# Substitutions in an antibody Fv modelled against a cupin domain-containing protein

Target, a cupin domain-containing protein: MHEVIHEGLVLARHIPASEAWGHDANSGLKFFSPDSDFIQVGSWAYPAGKELLAHSHNEAHRDVAWTQEVLYIRRGRLRARVYTPDDQLVTTLEAGEGDVLVLLRGGHGYDILEDGTQVLEIKNGPYLGPDVDRRRLA

Starting Fv (heavy chain H: and light chain L:, each numbered sequentially): VH: EVQLQESGPSLVKPSQTLSLTCSVTGDSITSDGWSWIRKFPGNKLEYMGYIRTDGKPYYHPSLKSRISITRDTSKNQYYLQLNSVTTEDTATYYCARAELDYWGQGTSVTVSS VL: DIVLTQSPATLSVTPGDSVSLSCRASQSIDLALHWYQQKSHESPRLLIKYADLRHSGIPSRFSGSGSGTDFTLSINSVETEDFGMYFCQQSFQRPYTFGGGTKLEIK

Folding the sequences together gives this model.
Amino acid sequence: MHEVIHEGLVLARHIPASEAWGHDANSGLKFFSPDSDFIQVGSWAYPAGKELLAHSHNEAHRDVAWTQEVLYIRRGRLRARVYTPDDQLVTTLEAGEGDVLVLLRGGHGYDILEDGTQVLEIKNGPYLGPDVDRRRLA
Amino acid sequence: EVQLQESGPSLVKPSQTLSLTCSVTGDSITSDGWSWIRKFPGNKLEYMGYIRTDGKPYYHPSLKSRISITRDTSKNQYYLQLNSVTTEDTATYYCARAELDYWGQGTSVTVSS
Amino acid sequence: DIVLTQSPATLSVTPGDSVSLSCRASQSIDLALHWYQQKSHESPRLLIKYADLRHSGIPSRFSGSGSGTDFTLSINSVETEDFGMYFCQQSFQRPYTFGGGTKLEIK
Repeated sequence: MHEVIHEGLVLARHIPASEAWGHDANSGLKFFSPDSDFIQVGSWAYPAGKELLAHSHNEAHRDVAWTQEVLYIRRGRLRARVYTPDDQLVTTLEAGEGDVLVLLRGGHGYDILEDGTQVLEIKNGPYLGPDVDRRRLA
Repeated sequence: EVQLQESGPSLVKPSQTLSLTCSVTGDSITSDGWSWIRKFPGNKLEYMGYIRTDGKPYYHPSLKSRISITRDTSKNQYYLQLNSVTTEDTATYYCARAELDYWGQGTSVTVSS
Repeated sequence: DIVLTQSPATLSVTPGDSVSLSCRASQSIDLALHWYQQKSHESPRLLIKYADLRHSGIPSRFSGSGSGTDFTLSINSVETEDFGMYFCQQSFQRPYTFGGGTKLEIK
């Protein structure tokens, strides 16, 4: 797992497919997020017959001050540009099939490098519409 | 189609303030960032600064004490103000979208007594 | 400030030639290098963004490559409309800076 850090802030995580899905077969649960993240990311690898016990989550009020998002690269390739909260480029990351990207803070942009690239995006809501929810960097 | 056009004086006396306006059509001034760039005699380009979508400006450090970039959202315009000009500020001034994908035509400014 | 050094300063070619223009940064700028064309009495035109991404509407004979400190703009089979000035520009670290330019002229 690679973290993009700027002045003590973790801006993004890149979880390569080999790390996200390449644990020992049937090795259980892997967590990639500290408790303080607004979106908690983990992956599972369990054998047939494994029971995951039923539960529900208690209602809780959480102070969620900004949007975080998770990208799963189903196929293809993209390049992610990671910016500070001050709109300064820190680095670019390349992500391919099976990779997971977590965008935690600051700006980001994407360039699709391959025809047929497909990405699942997950982010915290509620969504407030494009004019309220986001600020275009350029 | 995004279009930018510079306007302002072509001649400014030393020690005075240079004031330029960029009028933007085809895009909202609040939807993108906006830059000022100048080209000196001899084809040297300088990125003077820009204003973010939220109105926060950034300036070249050598200009920081005398530059101001502001905007008027009701007029869809943004502005360059450069105080205490010298002959070394003689240049062609361009406004541009912050991605530098759309540029104005440029306006020639001479600083002379 | 990050200094961008362009070479050669002038490149004289015949239409149909293939050419390469160099831009070297004084420190790594990752992929944050962009290429512009400026013809006489015109505004600059964005050609390539982020080292190798061709801007919309730019002919495929233009391509970019490089990362870190060494970057190249390539023109495959130069056409008569390609003559003019070419500038590189970095957006990695403020203040953003331009190279000194390469003049592409007819031999």

All structures and binding effects described here are predicted by computation rather than measured in a laboratory.

## 1. H:E99R + L:Q93R

With H:E99R + L:Q93R, predicted binding improves greatly. In CDR-L3, L:Q93 only grazes target Q88, whereas L:R93 hydrogen-bonds to the backbone of target L89. In CDR-H3, H:E99R replaces a marginal contact with target A138 by a potentially repulsive approach to target R136, and elsewhere L:D30 loses a hydrogen bond to target T91. The new backbone bond may help, but neither substitution is tested alone. This mutant becomes the parent sequence.

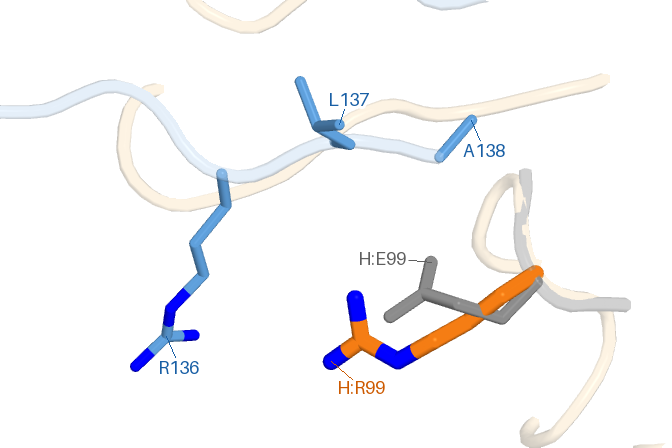
H:E99R is shown with the old side chain in gray, the new one in orange, and target R136, L137 and A138 in blue. Throughout, dashed lines are the polar contacts of just the one model drawn; a bond that most other predictions lack is treated as absent in the text.

## 2. H:S31I + H:R52W

The H:S31I + H:R52W mutant's predicted binding falls far below that of the parent sequence. In the parent, H:S31 of CDR-H1 brushes target R136, while H:R52 of CDR-H2 forms a salt bridge with target D87 and rests against R135. Tryptophan cannot supply that charge pair, but the mutant yields no reliable model of the complex, so the cause is uncertain.

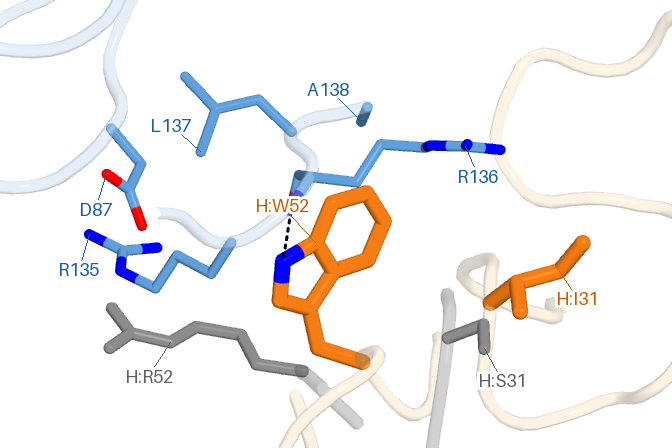
H:S31I + H:R52W is shown with target D87, R135, R136, L137 and A138.

## 3. L:D30I

The interaction between the target and the L:D30I mutant is predicted to suffer. L:D30, in CDR-L1, lies against target T91 and hydrogen-bonds to both the backbone and the side chain of T92. Isoleucine has no polar side-chain group and only skims target V90, T91 and T92, so the lost hydrogen bonds are the likely cost.

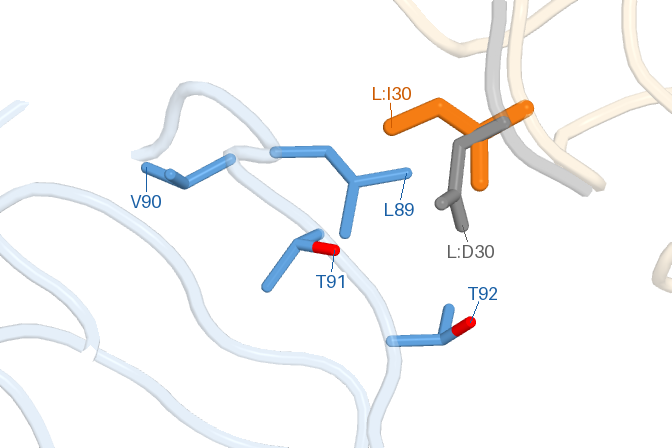
L:D30I is shown with target L89, V90, T91 and T92.

## 4. H:G33P

In the predictions, the H:G33P mutant looks like a better binder than the parent sequence. H:G33, in CDR-H1, has no persistent contact with the target, whereas proline packs against the target's C-terminal R136, L137 and A138. The ring probably fills space that glycine leaves empty, and it may also stiffen the loop. H:G33P is carried forward into the parent sequence.

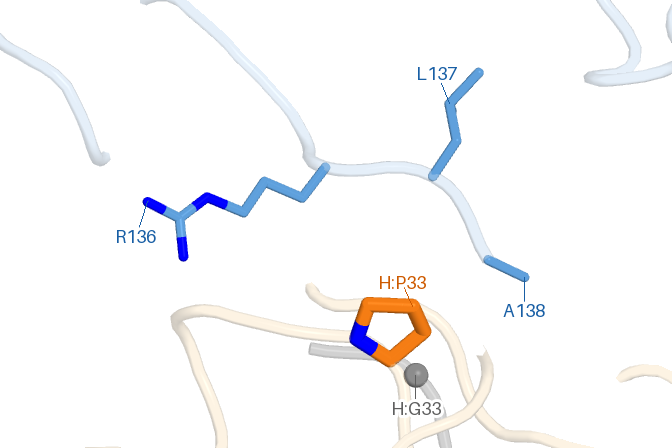
H:G33P is shown with target R136, L137 and A138.

## 5. H:P33I + L:D52E

With H:P33I + L:D52E, computed binding weakens sharply. H:I33 meets target R136, L137 and A138 as proline does, and L:E52 in CDR-L2 keeps the aspartate's salt bridge with target R79. The contacts therefore do not explain the decline. Either the loss of proline's rigidity or a poorer fit of the larger side chains could contribute.

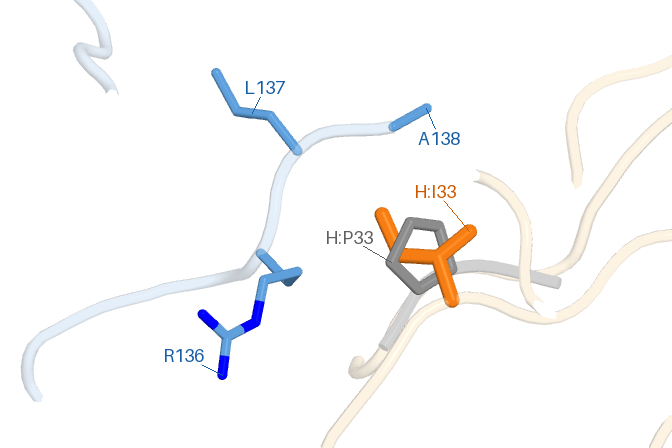
H:P33I is shown with target R136, L137 and A138.

## 6. L:L31N + L:F92W

The L:L31N + L:F92W mutant is predicted to underperform the parent sequence in binding by a wide margin. In CDR-L1, L:L31 packs against target R79 and T92, but the polar asparagine retains only T92. In CDR-L3, L:W92 keeps phenylalanine's contact with target L89 and adds V90, while L:D30 loses its packing against target T91. Reduced nonpolar contact or crowding by the larger ring may be responsible, and the two cannot be separated here.

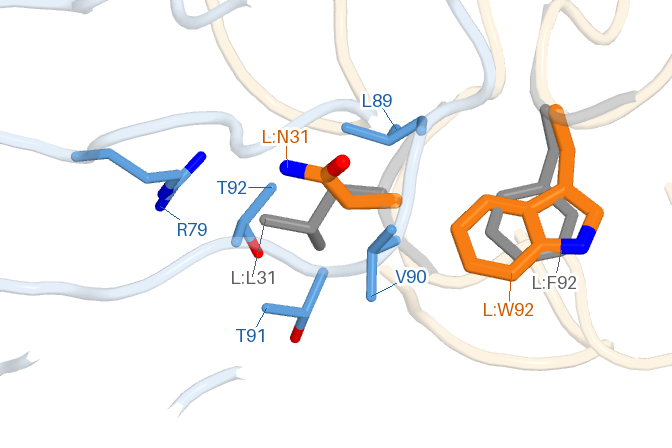
L:L31N + L:F92W is shown with target R79, L89, V90, T91 and T92.

## 7. H:Y50D

The modelled interaction between the target and the H:Y50D mutant suffers. H:Y50, in CDR-H2, sits against target A138, whereas the short, charged aspartate finds no lasting partner. H:P33 also loses its packing against target R136, and L:R94 its hydrogen bond to the backbone of target D86. These changes suggest that the aromatic ring both covers the alanine and supports other contacts.

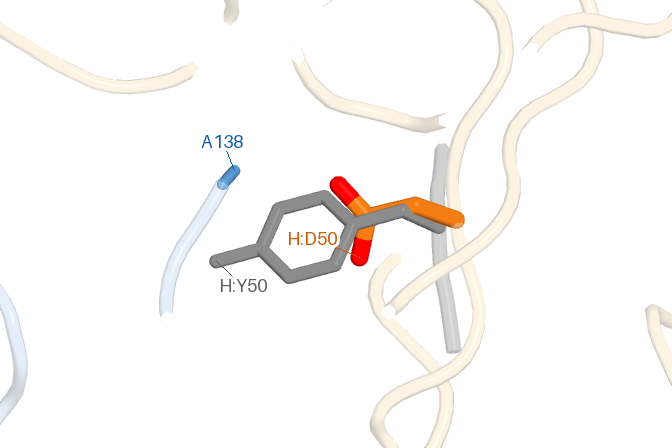
H:Y50D is shown with target A138.

## 8. L:L53Y

As modelled, the L:L53Y mutant looks like a worse binder than the parent sequence. L:L53, in CDR-L2, packs against target D111. Tyrosine preserves this contact and adds a hydrogen bond to the backbone of target I112, so the contacts alone do not account for the result. Accommodating a larger, more polar side chain may cost more than the bond returns.

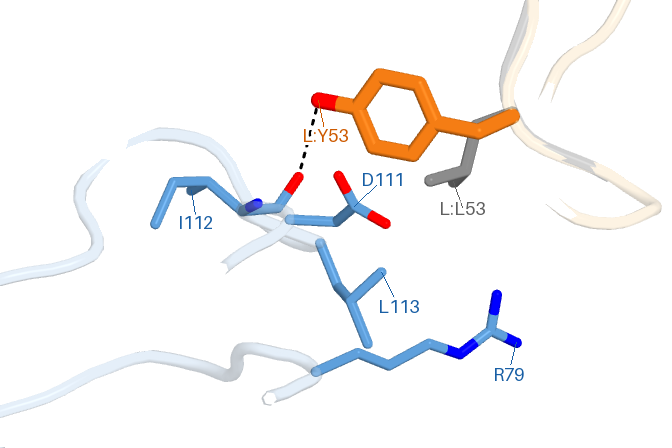
L:L53Y is shown with target R79, D111, I112 and L113.

## 9. L:L53K + L:Y96F

With L:L53K + L:Y96F, binding is expected to weaken. Leucine's packing against target D111 dwindles to a glancing contact with L:K53, which forms no salt bridge despite its complementary charge. In CDR-L3, L:F96 settles against target A138, which the tyrosine scarcely reaches. The loss at L:53 may outweigh this added contact, although neither substitution is isolated.

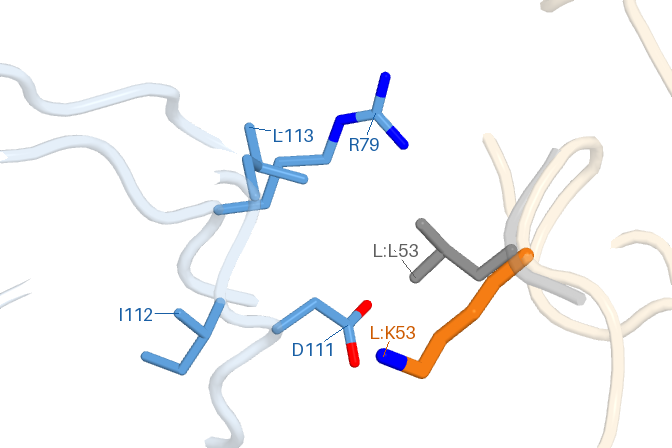
L:L53K is shown with target R79, D111, I112 and L113.

## 10. H:Y50F + H:Y58F

The H:Y50F + H:Y58F mutant's predicted binding parallels that of the parent sequence. Within CDR-H2, H:F50 packs against target A138 as tyrosine does, while H:F58 gives up a hydrogen bond to target D86 and has no stable contact. Both hydroxyl groups appear dispensable, consistent with the ring being what matters at H:50. The parent sequence is retained.

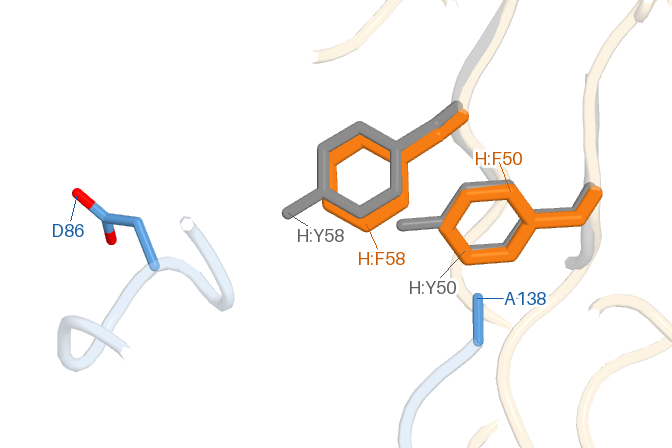
H:Y50F + H:Y58F is shown with target D86 and A138.

## 11. L:D30W + L:L31F

The interaction between the target and the L:D30W + L:L31F mutant is predicted to suffer severely. In the parent sequence, L:D30 contacts target T91 and hydrogen-bonds to T92, while L:L31 lies against target R79 and T92. The mutant cannot be placed on the target with confidence, so its contacts are unknown. Adjacent aromatic residues may be too bulky for this part of CDR-L1, and the aspartate's hydrogen-bonding carboxylate is also gone.

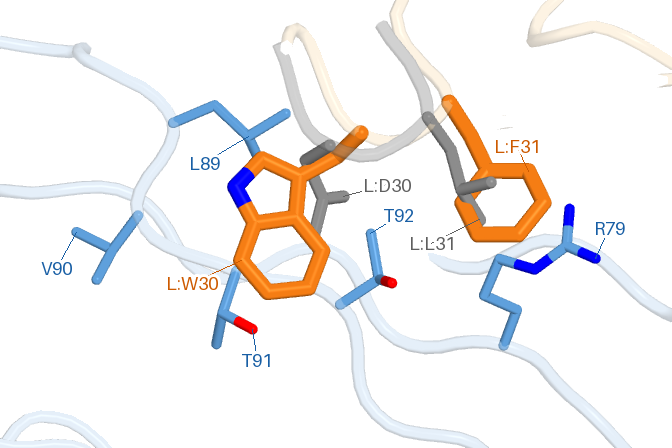
L:D30W + L:L31F is shown with target R79, L89, V90, T91 and T92.

## 12. H:S31E + H:R52Y

The H:S31E + H:R52Y mutant is predicted to be a worse binder than the parent sequence. Where serine only brushes target D131 and R136, H:E31 hydrogen-bonds through its backbone to R136 but brings a negative charge close to D131. H:Y52 replaces the salt bridge to target D87 with a hydrogen bond, and loses both the packing and the like-charge approach to R135. H:P33 also loses its packing against target L137. Poorer charge complementarity at either substituted position is a plausible cause.

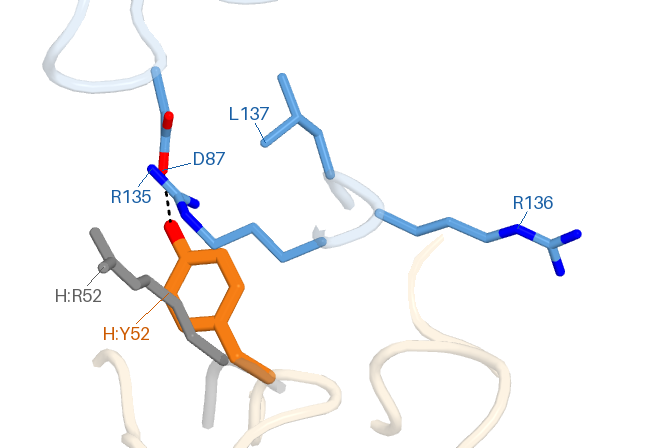
H:R52Y is shown with target D87, R135, R136 and L137.

## 13. H:T53S + L:R94I

With H:T53S + L:R94I, predicted binding holds steady. At H:53 in CDR-H2, threonine and serine both make only slight contact with target R135 and R136. In CDR-L3, L:I94 loses arginine's salt bridge to target D86 and its hydrogen bond to that residue's backbone, with nothing lasting in their place. This charge pair may contribute little overall, perhaps because water competes for both partners. Neither substitution is carried forward.

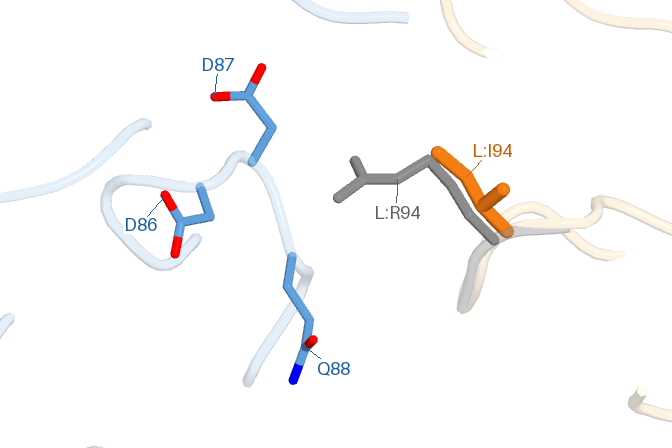
L:R94I is shown with target D86, D87 and Q88.

## 14. H:D54Q

The H:D54Q mutant's computed binding falls short of the parent sequence's. In CDR-H2, H:D54 hardly contacts target R135. Glutamine packs against that arginine, while H:R52 ceases to do so. The aspartate's negative charge may ease the repulsion between H:R52 and target R135, which a neutral amide would do less well.

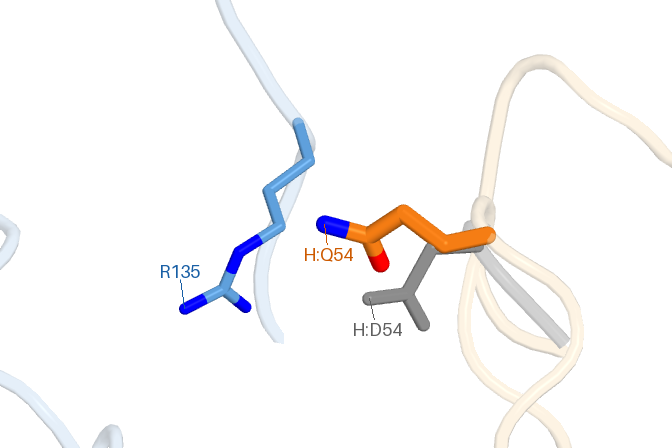
H:D54Q is shown with target R135.

## Final design and interface preferences

The best design is H:G33P + H:E99R + L:Q93R. It is predicted to bind far better than the starting Fv, and its interface is modelled with confidence.

Final sequence: VH: EVQLQESGPSLVKPSQTLSLTCSVTGDSITSDPWSWIRKFPGNKLEYMGYIRTDGKPYYHPSLKSRISITRDTSKNQYYLQLNSVTTEDTATYYCARARLDYWGQGTSVTVSS VL: DIVLTQSPATLSVTPGDSVSLSCRASQSIDLALHWYQQKSHESPRLLIKYADLRHSGIPSRFSGSGSGTDFTLSINSVETEDFGMYFCQQSFRRPYTFGGGTKLEIK

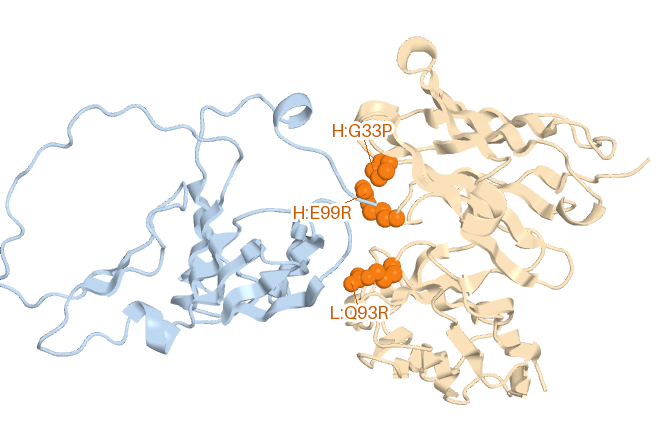
The final complex is shown with the target in pale blue, the binder in pale orange, and side chains that differ from the start as orange spheres.

At the target's C-terminal loop, the predictions favor proline at H:33 against R136 to A138, and an aromatic ring at H:50 against A138. The favored design also keeps H:D32 paired with target R136, H:R52 paired with target D87, and the acidic H:D54 near target R135.

Along target Q88 to T92, the modelled interface rests on a small hydrogen-bonding aspartate at L:30, nonpolar packing from L:L31 and L:F92, and hydrogen bonds from L:R93 to target Q88 and the L89 backbone. The predicted benefit of L:R93 is seen only together with H:R99. In CDR-L2, L:Y50 engages target R81, L:D52 pairs with target R79, and leucine is preferred at L:53 against target D111.

The predictions disfavor hydrophobic replacements for L:D30, aspartate at H:50, tyrosine at L:53 and glutamine at H:54. On the evidence of double mutants only, they also disfavor aromatic residues at H:52 and replacement of L:L31. The polar contacts from H:Y58 and L:R94 to target D86 each appear expendable, and an added contact does not by itself ensure stronger predicted binding.